# Shaping a nanobody against a DUF2383 protein

The starting design is a 121-residue nanobody that lies against the helices of its target, a DUF2383 domain-containing protein from Pseudomonadaceae. All structures and outcomes here are computed; none comes from an experiment.

Target: MHRQASELQAAYLGEVRGENFFLGLAEQLPEGAASMLLLARLERQTGLRMARLLQRHGLPLGDTAHAAAQGRQRAADWLGLGWSQTLEKLEVLVAPYVQRYDSLAIEGDDDDRDILDELAEHERALLEFTRLARQGQISAAKATITRLLAVPA

Starting nanobody: QVQLVESGGGLVQAGGSLRLSCAASGFTFDPLMMAWYRQAPGKEREWVAAIFIQLDETRYADSVKGRFTISRDNAKNTVYLQMNSLKPEDTAVYYCNVLAEIERFSFGEYWGQGTQVTVSA

Backbone model:
Amino acid sequence: MHRQASELQAAYLGEVRGENFFLGLAEQLPEGAASMLLLARLERQTGLRMARLLQRHGLPLGDTAHAAAQGRQRAADWLGLGWSQTLEKLEVLVAPYVQRYDSLAIEGDDDDRDILDELAEHERALLEFTRLARQGQISAAKATITRLLAVPA
Amino acid sequence: QVQLVESGGGLVQAGGSLRLSCAASGFTFDPLMMAWYRQAPGKEREWVAAIFIQLDETRYADSVKGRFTISRDNAKNTVYLQMNSLKPEDTAVYYCNVLAEIERFSFGEYWGQGTQVTVSA
């Protein structure tokens, strides 16, 4: 049994939830819609890498439909929230996962390291995005995400 | 079960002070943000002040900067709002708000029942 199995599955489901969360925000937040769609693309890309990692180890993906629904519901809970307040709350939600995913990568098996480093880099970029966007630096914020996408935005 | 209990509201003369408290209990994980909002009659609920716990930061709405101070008792999960130099425009129901995260992007947001603050001219 893989020693990180539950943490890896939780990380995968977190990307599924995150993709759907950002898709939901894009539908209800006109000012930030382009940015939210960009974030959803990165969640999907990283999620596919995590799914491959789980499948390579014969680990279950978990309840992806439930995670997707949770993401949609959490976005709906923020209906009416402005762009600035959305960025503030997003920073708060993302910050704990930067350290958590750095640790996951450091403690990971050698054959998982490339994907786990990608996961950690993803979360650091997401936090940097929120901070730059809060400062009004939207182009720089988007660049933190686009440099990680496999296909140019 | 998560419970938020506000106290400290009341009637005060313009220029006076009040200290609001919000005791938070029933969390199985640490809160990420503890905040105060207010809602005046006929107006939308507005943010007043917040403590961002993991960021170790406090932030204030422009309308209250320099007059209000948010603080936290780390041992008791209690947040306070010291309100000085009160104005009639500060009259509102004040609500405690807590944001807590269960899993990545699976979070809970909790509200207290509110406490009335009335500032007479």

Numbering runs sequentially along each chain, not by an antibody scheme. In the binder's CDR3, Arg104 forms salt bridges with target Glu15, Glu43 and Glu123, while Phe105 and Phe107 rest against a largely hydrophobic surface around target Phe21 and Leu93. CDR1 and CDR2 meet the helix running through target Glu91 to Pro96.

Each step substitutes binder residues in the incumbent, the best design so far, and is judged against it.

## The CDR3 loop

Step 1. What happens with tryptophan in place of Glu101, glutamine in place of Phe105 and tyrosine in place of Phe107?

Result: Predicted affinity decreases sharply. No reliable pose emerges. Phe105 had nestled among target Phe21, Phe22, Leu90 and Leu93, where a polar amide is plausibly a poor substitute, though any of the substitutions could be responsible.

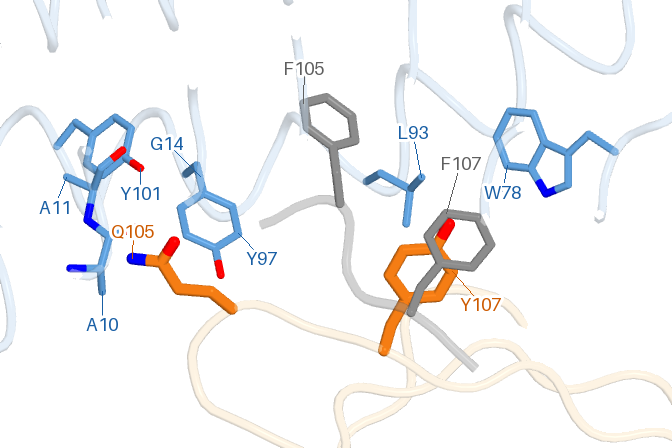
Glutamine at 105 and tyrosine at 107 overlaid on the incumbent's pose near target Trp78, Leu93 and Tyr97, with old side chains gray, new ones orange and target residues blue. Here and below, any dashes link polar atoms that lie close in one sampled model; the description keeps to bonds found in a majority of the models.

Step 2. How about tyrosine in place of Glu101, aspartate in place of Arg104 and glutamine in place of Phe107?

Result: The modelled interaction gets much weaker. The binder has no convincing placement. Aspartate would put negative charge near the target glutamates that paired with Arg104, a likely penalty, but one not separated from the other changes.

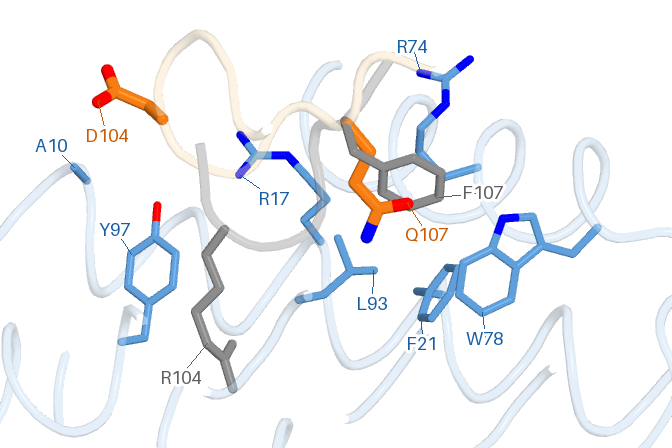
Aspartate at 104 and glutamine at 107 overlaid on the incumbent's pose near target Arg17, Phe21 and Trp78.

Step 3. What does leucine in place of Phe107 do alone?

Result: It is predicted to be strongly deleterious. The pose becomes uncertain. Phe107 had fitted against target Phe21, Arg74, Trp78 and Leu93. Leucine is also hydrophobic, so the site probably needs the ring's size and flat shape.

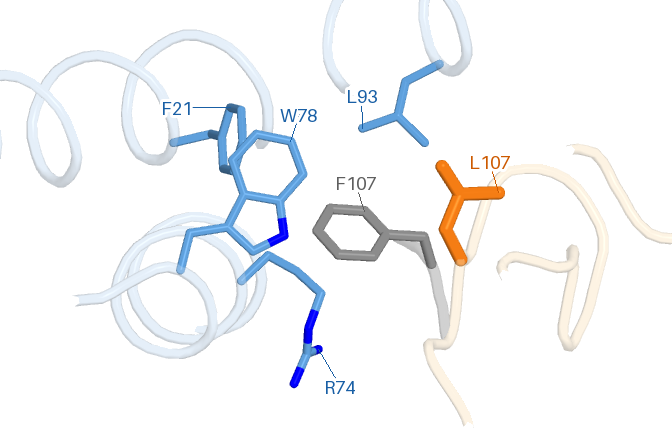
Leucine at 107 overlaid on the incumbent's pose among target Phe21, Arg74, Trp78 and Leu93.

## CDR1 and CDR2, alongside CDR3

Step 4. What follows from tryptophan in place of Leu32?

Result: Predicted affinity decreases steeply. Leu32, in CDR1, had leaned on target Val92 and Leu93, and the variant finds no dependable pose. The bulky indole may simply lack room against this helix.

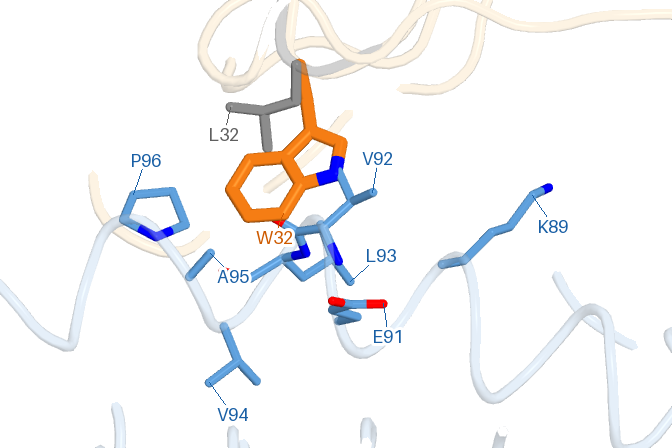
Tryptophan at 32 overlaid on the incumbent's pose beside target Val92 and Leu93.

Step 5. And proline in place of Phe52, leucine in place of Phe105 and asparagine in place of Phe107?

Result: The modelled interaction gets far weaker. The placement is again unreliable. The CDR2 ring on target Val92 disappears along with both CDR3 rings. Lost packing is a reasonable explanation, although proline could also distort CDR2.

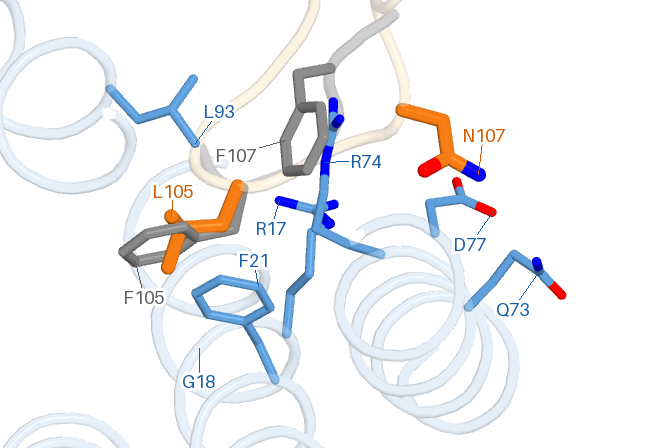
Leucine at 105 and asparagine at 107 near target Arg17, Phe21, Arg74 and Leu93.

## Position 106 and the target's arginines

Step 6. What comes of asparagine in place of Ser106?

Result: Predicted affinity increases, and this variant becomes the incumbent. Like serine, asparagine lies against target Arg17, but its longer side chain also hydrogen-bonds to target Arg74, the likely source of the gain. Nearby, binder Glu103 settles against Arg17, while binder Glu101 leaves target Leu93 and gains a hydrogen bond to target Tyr97 and a salt bridge with target Arg100.

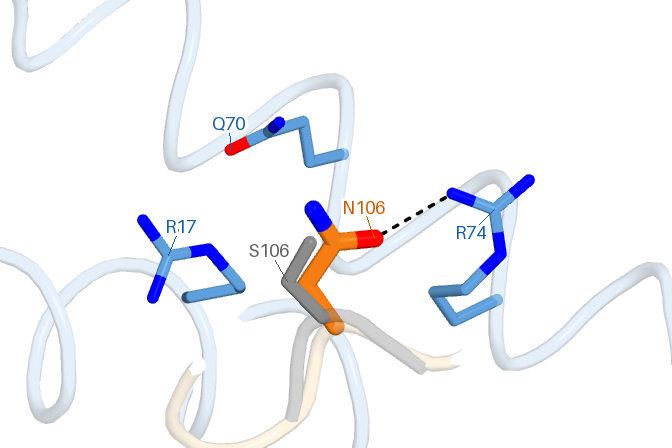
Asparagine at 106 with target Arg17, Gln70 and Arg74.

## The helix from Lys89 to Arg100, and its neighbours

Step 7. How does the design fare with tyrosine in place of Leu55, aspartate in place of Glu103 and valine in place of Phe105?

Result: The combination is predicted to be highly deleterious. No trustworthy pose remains. Valine may underfill the Phe105 pocket, aspartate may fall short of target Arg17, and tyrosine may crowd target Glu91 and Ala95, where Leu55 sat. These possibilities cannot be told apart.

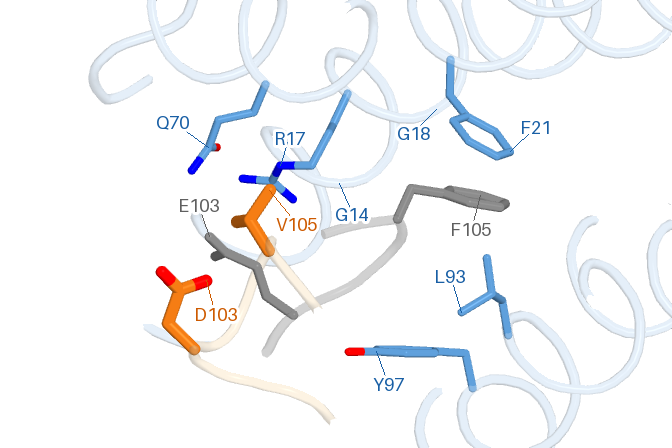
Valine at 105 and aspartate at 103 overlaid on the incumbent's pose near target Arg17, Gly18 and Phe21.

Step 8. What about isoleucine in place of Leu55, tyrosine in place of Leu99 and asparagine in place of Glu101?

Result: The modelled interaction gets weaker. Tyr99 hydrogen-bonds to target Trp78, but Ile55 only grazes target Glu91. Asn101 keeps the bond to target Tyr97 while giving up the salt bridge with target Arg100. Binder Arg59 also loses its pairing with Glu91, and binder Phe105 packs less extensively, so the losses seem to outweigh the new bond.

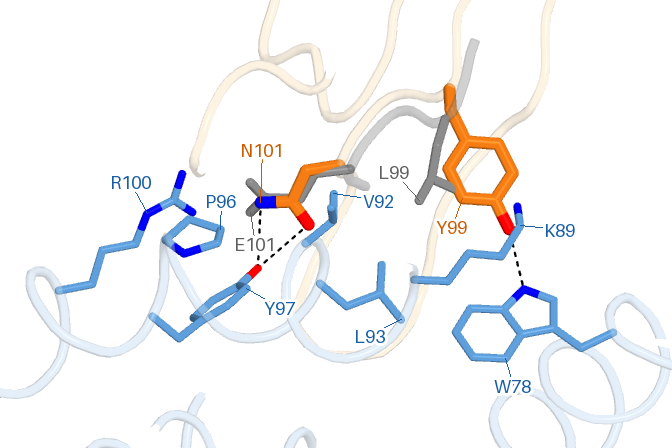
Asparagine at 101 and tyrosine at 99 with target Trp78, Tyr97 and Arg100.

Step 9. What is the effect of phenylalanine in place of Leu99 by itself?

Result: Predicted affinity decreases. The ring presses on target Val92 and Leu93, which leucine only brushed. Yet the salt bridges from binder Arg59 to target Glu91 and binder Glu109 to target Lys89 disappear. Extra bulk may buy local packing by shifting the surrounding interface.

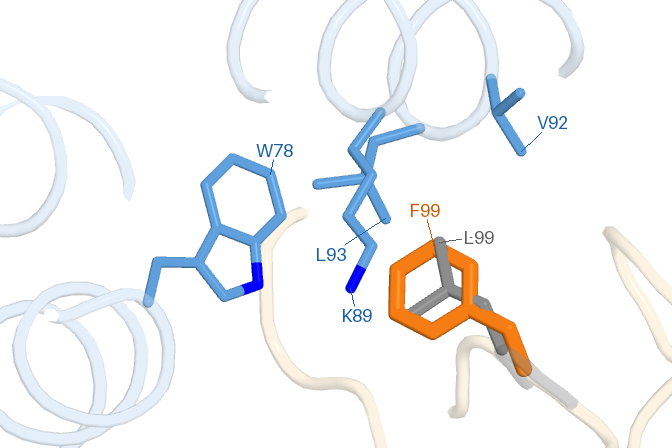
Phenylalanine at 99 with target Lys89, Val92 and Leu93.

Step 10. What happens with tyrosine in place of both Gln54 and Glu101, and glutamine in place of Asn106?

Result: The modelled interaction gets much weaker. The pose is too uncertain to interpret. Large rings replace polar side chains beside target Pro96 and Tyr97, and the amide that reached target Arg74 is lengthened. Crowding is possible but unproven.

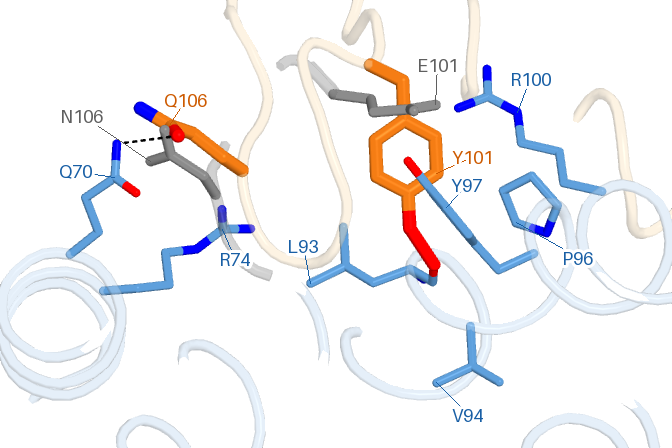
Tyrosine at 101 and glutamine at 106 near target Arg74, Tyr97 and Arg100.

Step 11. And proline in place of Met33, with tryptophan in place of both Glu101 and Phe105?

Result: Predicted affinity decreases greatly. Trp105 keeps most of the pocket contacts and hydrogen-bonds to target Glu43. Trp101 trades polar bonds for packing on target Pro96 and Tyr97, and Pro33 meets target Val92. Despite further gains elsewhere, binder Leu32 loses target Val92 and Leu93, and binder Leu55 loses target Glu91. These contacts do not readily explain so large a drop.

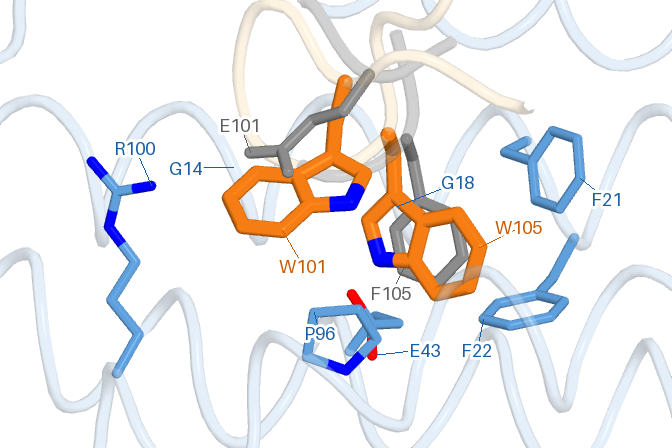
Tryptophans at 105 and 101 with target Phe21, Phe22, Glu43 and Pro96.

Step 12. What do phenylalanine in place of Leu99 and leucine in place of both Glu103 and Phe107 do together?

Result: They are predicted to be severely deleterious. No credible pose is found. The substitutions at 99 and 107 each lowered predicted affinity alone, and leucine at 103 cannot form a salt bridge with target Arg17.

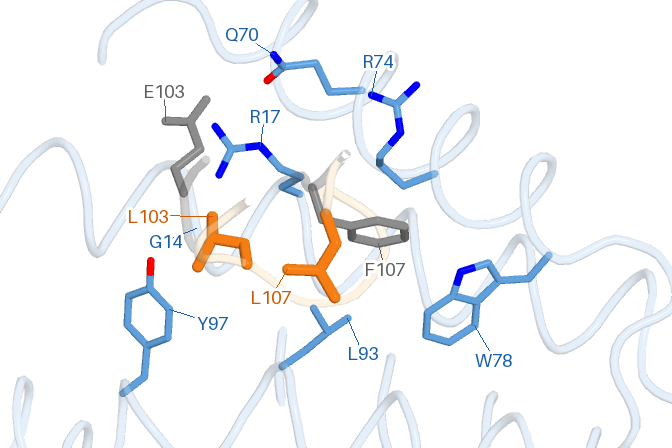
Leucines at 107 and 103 overlaid on the incumbent's pose near target Arg17, Arg74 and Trp78.

Step 13. How about serine in place of Gln54, asparagine in place of Glu101 and aspartate in place of Glu109?

Result: The modelled interaction gets stronger, making this the incumbent, with Asn106 retained. Ser54 stays against target Pro96 and adds a hydrogen bond to the backbone of target Val92. Asp109 keeps the salt bridge with target Lys89 and bonds to target Trp78. Asn101 holds its bond to target Tyr97 but loses target Arg100, while binder Asn97 gains a bond to Lys89. Shorter polar side chains may fit this face more closely, though no single substitution can be credited.

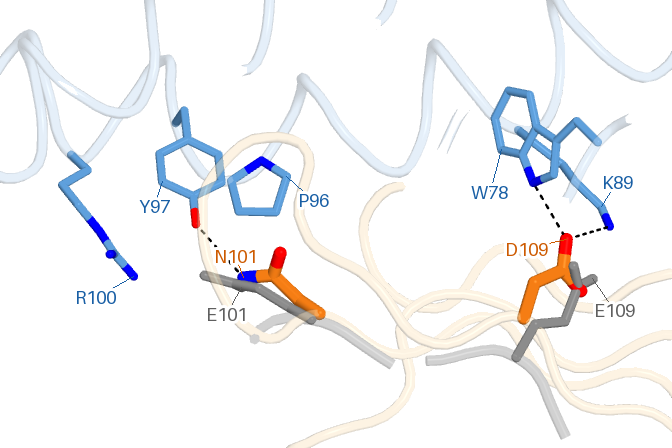
Asparagine at 101 and aspartate at 109 with target Trp78, Lys89 and Tyr97.

## Around Arg74 and Arg100

Step 14. What follows from glutamate in place of Asp30, phenylalanine in place of Leu99 and aspartate in place of Asn106?

Result: The set is predicted to be roughly neutral, so the incumbent stays. Glu30 pairs with target Arg100, where Asp30 had no steady contact. Phe99 adds packing on target Val92, and Asp106 forms a salt bridge with target Arg74. Losses may offset these gains: binder Trp47 leaves target Gln85, and the hydrogen bonds from binder Asn97 and Asp109 disappear.

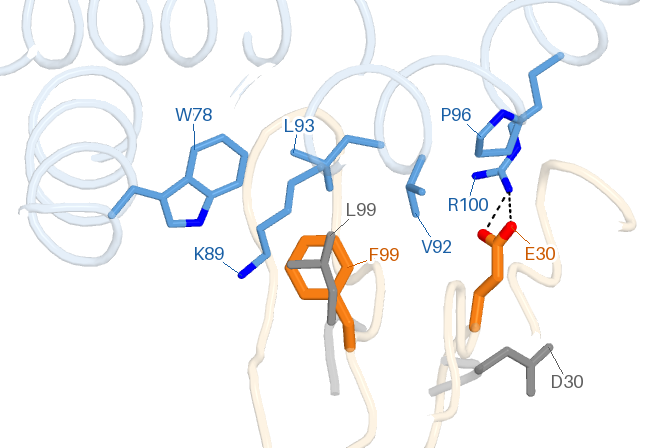
Phenylalanine at 99 and glutamate at 30 with target Val92, Leu93 and Arg100.

Step 15. What does aspartate in place of Asn106 do alone?

Result: Predicted affinity is essentially unchanged, and the incumbent stands. The hydrogen bond to target Arg74 becomes a salt bridge, and a bond to target Gln70 appears, while binder Glu103 packs less on target Arg17. The cost of stripping water from a charge may cancel the added attraction.

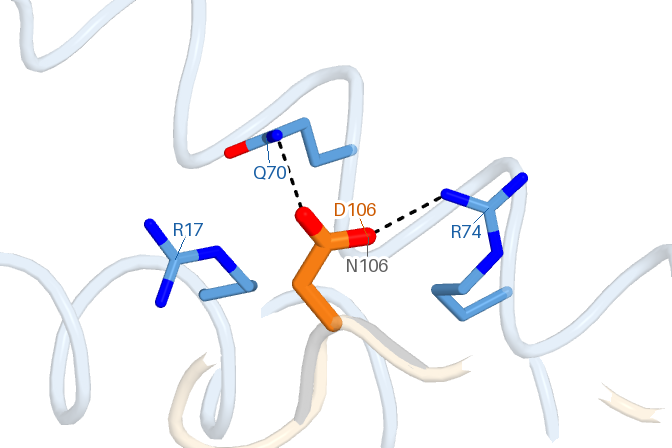
Aspartate at 106 with target Arg17, Gln70 and Arg74.

## The whole interface

The best design is that of step 13, carrying Ser54, Asn101, Asn106 and Asp109. Its predicted affinity is far higher than the start's, and its interface is modelled with confidence.

Final nanobody: QVQLVESGGGLVQAGGSLRLSCAASGFTFDPLMMAWYRQAPGKEREWVAAIFISLDETRYADSVKGRFTISRDNAKNTVYLQMNSLKPEDTAVYYCNVLANIERFNFGDYWGQGTQVTVSA

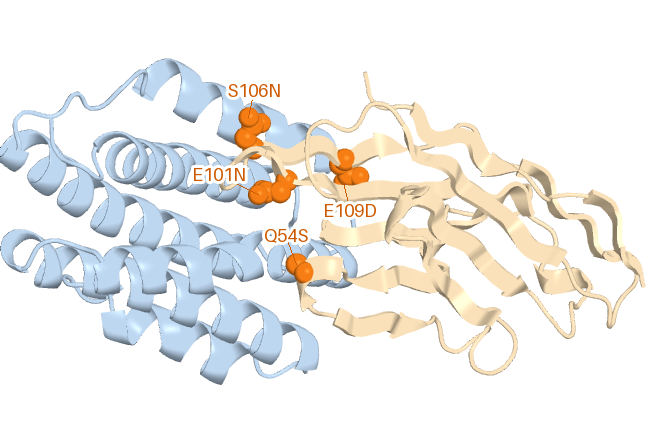
The final complex, with the target pale blue, the binder pale orange and the side chains that differ from the start as orange spheres.

What does this target want? The predictions favor phenylalanine at binder positions 105 and 107, against the surface around target Phe21 and Leu93, with Arg104 facing the target's glutamates and Glu103 paired with target Arg17. Of these, only Phe107 is tested alone.

Around that core, they favor compact polar side chains: asparagine or aspartate at 106 for target Arg74, and Ser54, Asn101 and Asp109 as a group. Leucine suits binder positions 32 and 99. The predictions argue against tryptophan at 32, leucine at 107, and added bulk that gains local contacts at the expense of those nearby.